The surface this antibody Fv covers on its target, a PaaI family thioesterase, takes in the end of a helix and the loop after it, a strand with its adjoining loop, and the C-terminal tail. It mixes hydrophobic side chains with several arginines.

Target: MSWTTEHWNDKLFMQWAGMRMLEVHDGKSRLELTIEPHHRGGAGTDAVNGAILSYMHDIVQGAAIRTLLRPEANALATITLHIDYIELLRAERTVVAEGRVVRIGRGVAFGESDVRDAAGRLCTRCVGTFRVIRSPAT

Starting design: VH: QVQLVQSGSELKKPGASVRISCKASGYTFTDSYMNWVRQAPGQGLEWMGWINTGTGKPTYAQAFTGRFVFSLDTSVNTAYLQINSLEAGDTAVYYCAREDYDDYDYFDYWGQGTLVTVSS VL: QSALTQPPSASGSPGQSVTISCTGTSSALSKVYPVSWYQQHPGSAPKLIIYEDDERPSGVPDRFSGSKSGNTASLTVSGLQAEDEADYYCSSRASADSTVFGGGTKLTVL

This is the structural model for those sequences.
Amino acid sequence: MSWTTEHWNDKLFMQWAGMRMLEVHDGKSRLELTIEPHHRGGAGTDAVNGAILSYMHDIVQGAAIRTLLRPEANALATITLHIDYIELLRAERTVVAEGRVVRIGRGVAFGESDVRDAAGRLCTRCVGTFRVIRSPAT
Amino acid sequence: QVQLVQSGSELKKPGASVRISCKASGYTFTDSYMNWVRQAPGQGLEWMGWINTGTGKPTYAQAFTGRFVFSLDTSVNTAYLQINSLEAGDTAVYYCAREDYDDYDYFDYWGQGTLVTVSS
Amino acid sequence: QSALTQPPSASGSPGQSVTISCTGTSSALSKVYPVSWYQQHPGSAPKLIIYEDDERPSGVPDRFSGSKSGNTASLTVSGLQAEDEADYYCSSRASADSTVFGGGTKLTVL
Repeated sequence: MSWTTEHWNDKLFMQWAGMRMLEVHDGKSRLELTIEPHHRGGAGTDAVNGAILSYMHDIVQGAAIRTLLRPEANALATITLHIDYIELLRAERTVVAEGRVVRIGRGVAFGESDVRDAAGRLCTRCVGTFRVIRSPAT
Repeated sequence: QVQLVQSGSELKKPGASVRISCKASGYTFTDSYMNWVRQAPGQGLEWMGWINTGTGKPTYAQAFTGRFVFSLDTSVNTAYLQINSLEAGDTAVYYCAREDYDDYDYFDYWGQGTLVTVSS
Repeated sequence: QSALTQPPSASGSPGQSVTISCTGTSSALSKVYPVSWYQQHPGSAPKLIIYEDDERPSGVPDRFSGSKSGNTASLTVSGLQAEDEADYYCSSRASADSTVFGGGTKLTVL
């Protein structure tokens, strides 16, 4: 069974991080961060910390990929995330990461994602590779 | 070497049931998906669904969610397709086709096919 | 109606090349799943000839080649021979829990 937004939002790591899945369907996902003071401090400023943004990229790509995996796929493990931190993300109440699947094949899945500010300016973008892990039969 | 051997042709009347077997050899049966594919006379290939040979969980194409039942007997490496309440439109060749456990989403070995004829 | 559209027929003369297309009706999903191709002679089971868009299984001649651009996959048969006269089907996942075949293309060698 594919993970719904409700299933994602029940996860403790989502709640702990202040994140909420807005959409998951058809190889696409949208993940919202509600920004709190503990998310800030990027580059010695009040911008969102780059590590928080990397957390968003990992989740949002995994969520998009899961919409296209077989129901019996057991795990999705990150192999690489390549993140370009282009502009500082400042002074927002919330921010959305958008994820999408590039390709599924040979036990490996490819995703991409971006985070934009309220003006639509690209703040970070990511390309990622993920291993699809199936449990052994029995 | 991988081999899928299906049971022989069947001649049935409307309303009867039939069970087609597909016996696998040459690989680890429970690390795969077994797919079922229908081909009516003069028509193309139609995917019916798959069964996870490790868990026994079937997934059916929407058109095949009623009278068609996939099952397994892992002790003899055999997958089964049962068709209940046969109709004339069920006349077709039925194939089993193996899907590799590497999840490449392709059917690398096929059974020889089983002709089911439904006739009054 | 199939989610993968193939021309119903194609033809060529011996030694020529023929390309058979396979176009997904859902362009977003058609791009992300790999396509496979099957050859079927009359009275025989289908045989895998291309997987993962462009890979050939062992024993398939290199005159069979596959490619994919966007939501359209292509099978090219070069150096046509009489034995290539057959039906050709593409296949792909259509979702997390479904697979589909194209409608098939009858290849005639003139």

All structures and binding outcomes here were estimated computationally, and none has been measured. Numbering runs sequentially along each chain. Binder residues are marked heavy or light, and unmarked residues belong to the target.

## Candidate 1

In heavy Y101F/D103G with light R93F, the old heavy residues had grazed R134 and R106, respectively, while light R93 hydrogen-bonded to the L68 backbone and lay against R70 despite their like charges. The predicted call was much weaker binding. No reliable pose emerged, so the cause could not be traced.

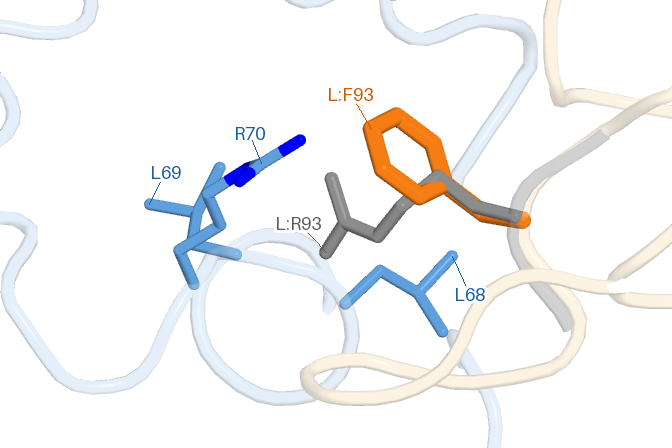
Light R93F is overlaid on the earlier pose near L68 and R70, with the old side chain gray, the new one orange and target residues blue. Here and below, any dashes link polar atoms that lie close in one sampled model; only those that persist from model to model count as bonds in the text.

## Candidate 2

Light K31S/Y33F/E52D changed a lysine that brushed V102 and R103, a tyrosine that packed against L68 and I104 and hydrogen-bonded to the L68 backbone, and a glutamate salt-bridged to R106. This candidate outperformed the starting design in predicted binding and became the best design so far.

Light F33 kept the packing without the hydrogen bond, suggesting that the ring mattered more than the hydroxyl. Light S31 and light D52 only grazed the target, while heavy Y33 gained packing against E72 and heavy D102 a salt bridge to R134. No single substitution could be credited.

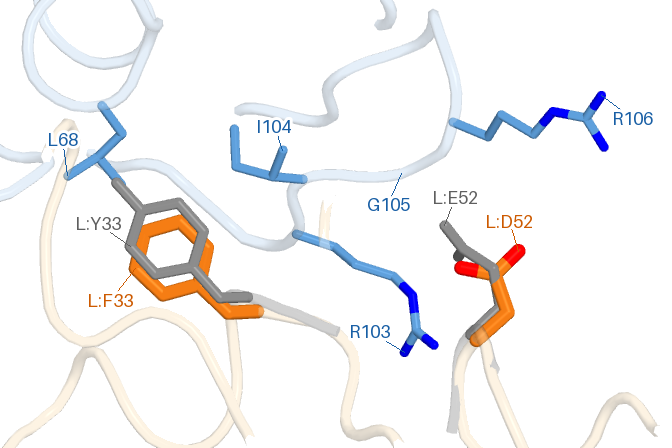
Light Y33F/E52D is shown with L68, I104 and R106.

## Candidate 3

Light F33S removed the ring lying against L68 and I104. The model expected binding to fall sharply and found no dependable pose. A small, polar serine probably could not cover these two hydrophobic side chains.

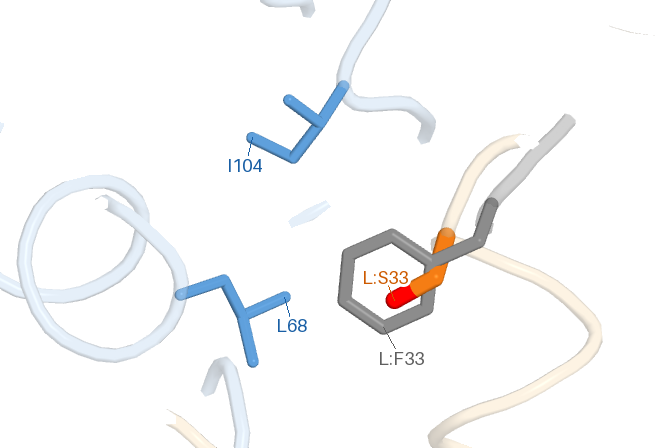
Light F33S is shown beside L68 and I104.

## Candidate 4

Heavy E99D/Y104I with light S31R altered a salt bridge to R70, a ring resting on R70 and a faint contact with V102. Predicted binding was about the same, and the substitutions were not kept.

The pose shifted. Heavy D99 still paired with R70, heavy I104 only brushed it, and light R31 found no steady partner. The shorter acid apparently sufficed to preserve the charge pairing.

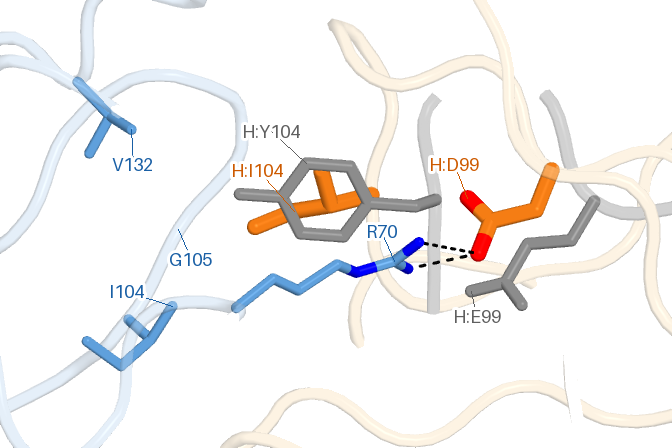
Heavy E99D/Y104I is shown with R70, I104 and G105.

## Candidate 5

Heavy T55K replaced a CDR-H2 threonine that had no steady target contact. It beat the best design so far in modelled binding and was carried forward.

The lysine hydrogen-bonded to the P136 backbone. Heavy Y101 also gained contacts with S135 and P136, and heavy Y104 a backbone hydrogen bond to R106, although the heavy D102 salt bridge to R134 was lost. Lysine's reach probably helped secure the target's tail.

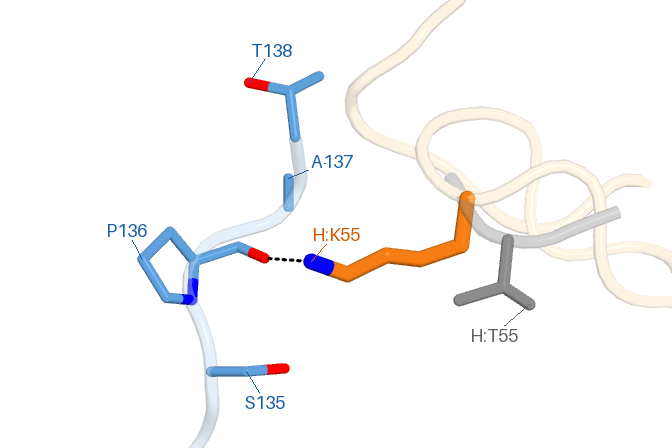
Heavy T55K is shown beside S135, P136, A137 and T138.

## Candidate 6

Light T99W put a large ring at a CDR-L3 position that also lacked a steady contact. Binding was expected to rise, and this became the best design so far.

The tryptophan only grazed R70, but heavy Y33 and light R93 regained packing against that arginine, and heavy Y104 hydrogen-bonded to the G107 backbone. The benefit may have been indirect, with the added bulk bracing neighbouring side chains.

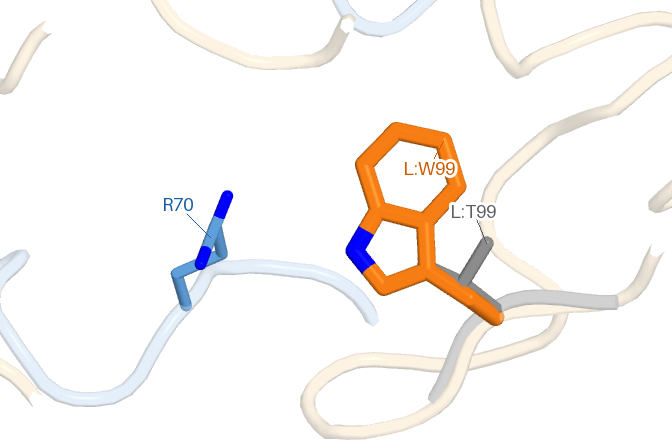
Light T99W is shown with R70.

## Candidate 7

Heavy Y101R came with light V32I/R93F. Heavy Y101 had lain against E72 and the tail, light V32 against V101 and R103, and light R93 against R70. The prediction was a large loss of binding. With no trustworthy pose, the three effects could not be separated.

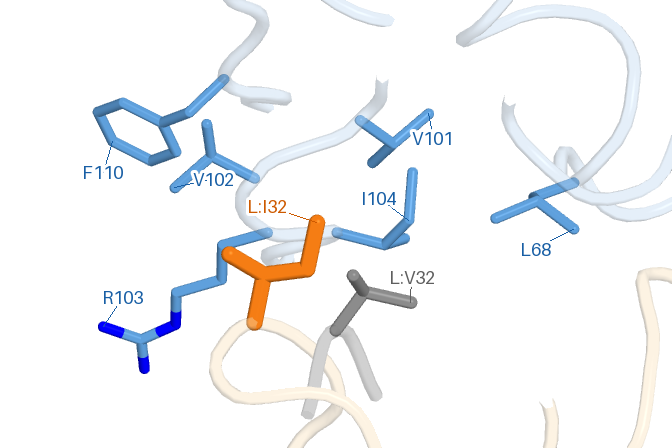
Light V32I is overlaid on the earlier pose near V101, R103 and I104.

## Candidate 8

Heavy K55N with light R93W/W99Q replaced the residues bonded to the P136 and L68 backbones and the tryptophan near R70. This candidate fell far short of the best design so far in predicted binding. It gave no reliable pose. Losing two previously helpful residues plausibly contributed, as might the change at light 93.

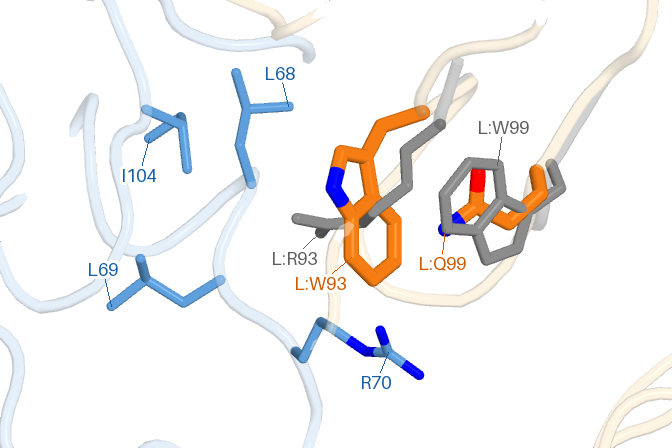
Light R93W/W99Q is overlaid on the earlier pose near L68, R70 and I104.

## Candidate 9

Light A96I enlarged an alanine that sat against L68. The model expected binding to drop steeply. Isoleucine reached both L68 and L69, but light R93 lost its packing against R70 and heavy Y104 its bond to G107. The extra bulk probably disturbed the surrounding fit.

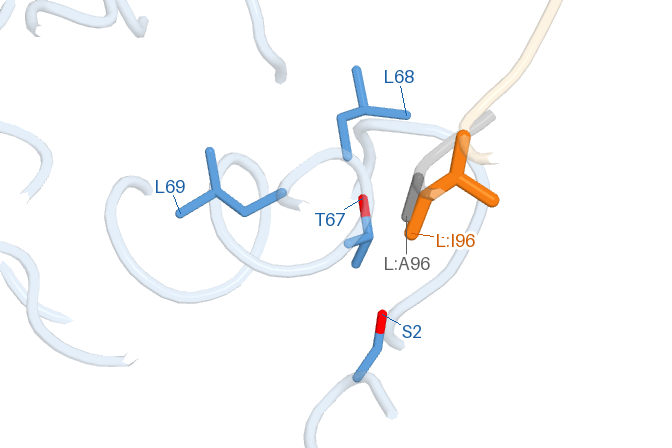
Light A96I is shown with T67, L68 and L69.

## Candidate 10

Heavy Y101R with light L29G/V32I changed the tyrosine along the tail, a leucine touching D26 and L68, and the valine on the target's strand. The predicted call was greatly reduced binding.

Heavy R101 packed only against A137, light G29 made no steady contact, and heavy K55 lost its bond to P136. Light I32 kept the backbone hydrogen bond with I104, so the other two substitutions seemed the likelier causes.

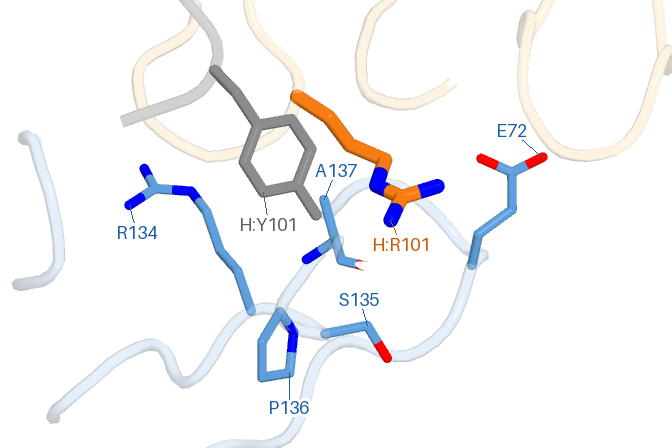
Heavy Y101R is shown with E72, R134, P136 and A137.

## Candidate 11

Heavy Y33S/D105W with light R93Q changed three residues around R70. Heavy Y33 also hydrogen-bonded to E72 and R134, and heavy D105 supplied a salt bridge. In modelled binding, this candidate badly underperformed the best design so far.

Heavy S33 only skimmed R70, heavy W105 lay against I104, and light Q93 had no steady partner. Stripping both packing and a countercharge from R70 was the likely cost.

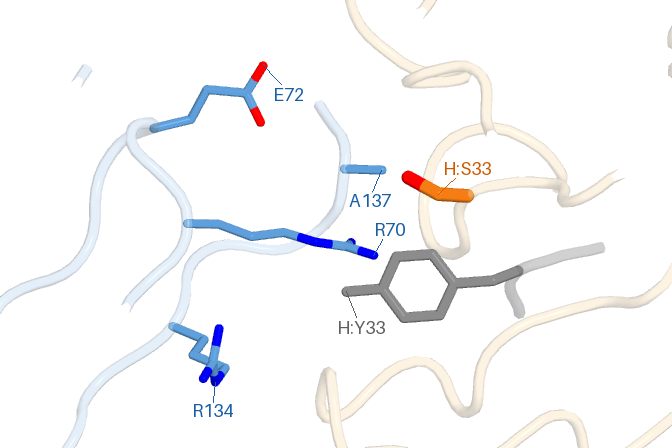
Heavy Y33S is shown with R70, E72 and R134.

## Candidate 12

Heavy Y101S replaced the tyrosine that packed against E72, R134, P136 and A137 and hydrogen-bonded to the S135 backbone. Binding was expected to fall by a wide margin.

Serine kept only the backbone hydrogen bond to R134. Heavy Y33, heavy N52 and heavy K55 lost hydrogen bonds too, suggesting that the ring organized this whole side of the interface.

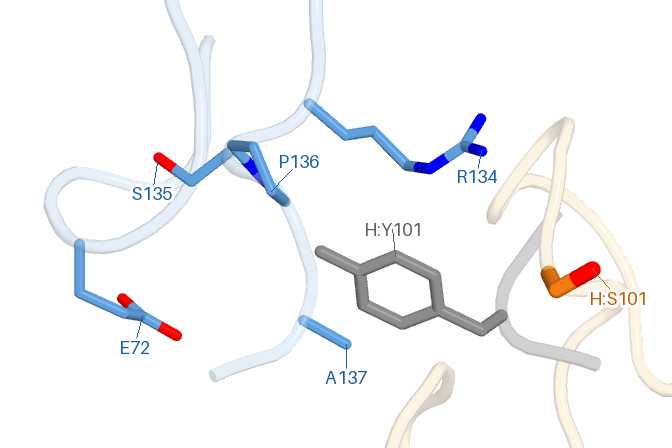
Heavy Y101S is shown with E72, R134, S135 and P136.

## Candidate 13

Light A96L exchanged the alanine against L68 for leucine. The prediction was far weaker binding. Like isoleucine, leucine added contact with L69 while heavy Y104 lost its bond to G107. Two differently branched side chains behaving alike pointed to size as the problem.

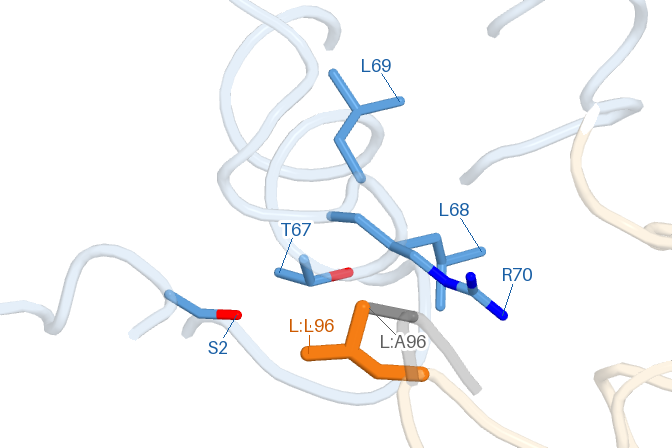
Light A96L is shown with L68, L69 and R70.

## Candidate 14

Heavy Y101E with light F33S/A96S changed the ring along the tail and two residues resting on L68. It trailed the best design so far by a long way in predicted binding, with no dependable pose. Each ring had been costly to lose alone, so little could be inferred about serine at light 96.

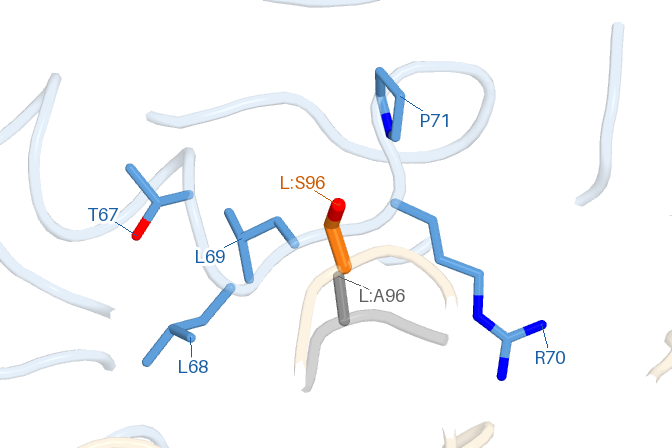
Light A96S is shown with T67, L68 and L69.

## Candidate 15

Light L29R/R93Q/A96D replaced three residues that all contacted L68. The model expected a steep fall in binding and could not place the binder reliably. Putting charges beside a hydrophobic leucine may have been unfavorable, though no substitution was isolated.

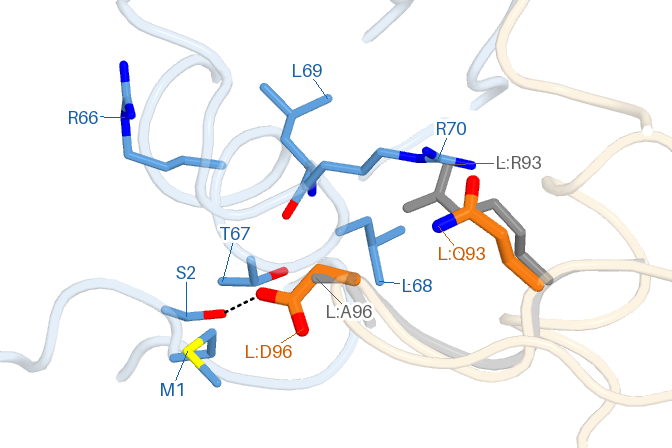
Light R93Q/A96D is shown with L68, L69 and R70.

## Candidate 16

Heavy D103N/Y104L with light R93L changed an aspartate salt-bridged to R106, a tyrosine contacting R106, G107 and R134, and the arginine bonded to the L68 backbone. The predicted call was much poorer binding. No convincing pose remained to explain it, although the new side chains lacked the charges and hydroxyl of the old.

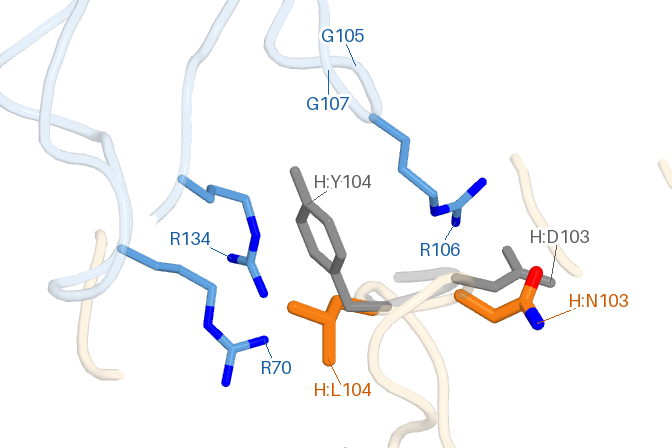
Heavy D103N/Y104L is overlaid on the earlier pose near R106, G107 and R134.

## The resulting design

The best design overall was candidate 6, carrying heavy T55K and light K31S/Y33F/E52D/T99W. Its interface was modelled with confidence, and its predicted binding was far better than that of the start.

Final design: VH: QVQLVQSGSELKKPGASVRISCKASGYTFTDSYMNWVRQAPGQGLEWMGWINTGKGKPTYAQAFTGRFVFSLDTSVNTAYLQINSLEAGDTAVYYCAREDYDDYDYFDYWGQGTLVTVSS VL: QSALTQPPSASGSPGQSVTISCTGTSSALSSVFPVSWYQQHPGSAPKLIIYDDDERPSGVPDRFSGSKSGNTASLTVSGLQAEDEADYYCSSRASADSWVFGGGTKLTVL

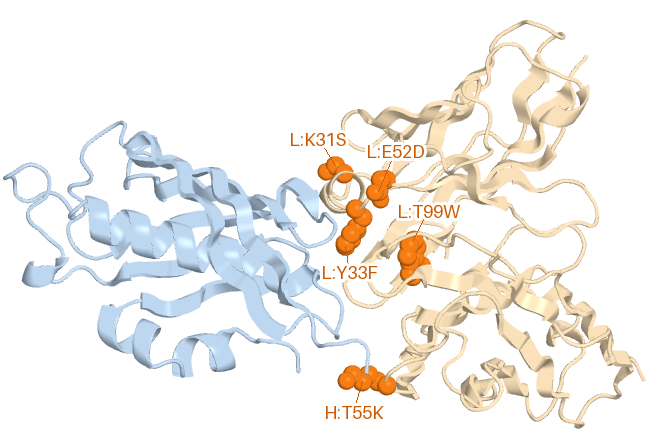
The whole final complex is shown with the target pale blue, the binder pale orange and the side chains that differ from the start as orange spheres.

The predictions favor an aromatic ring at light 33 over L68 and I104, a tyrosine at heavy 101 along the tail, and a small residue, alanine, at light 96. They also favor a long hydrogen-bond donor, lysine, at heavy 55 and a bulky tryptophan at light 99. Single substitutions support each of these.

With less direct support, they favor meeting the target's arginines with acids and rings: heavy E99, D105, Y33 and W50 around R70, and heavy D103, heavy Y104 and light D52 around R106. Light L29 and light V32 add hydrophobic cover on the helix end and strand. Light R93 seems worth keeping despite its like charge with R70, since every candidate that replaced it fared far worse, though it was never changed alone.

The changes to avoid are shrinking the rings at light 33 or heavy 101, adding bulk at light 96, and probably exchanging the hydrophobic residues around L68 for charged ones.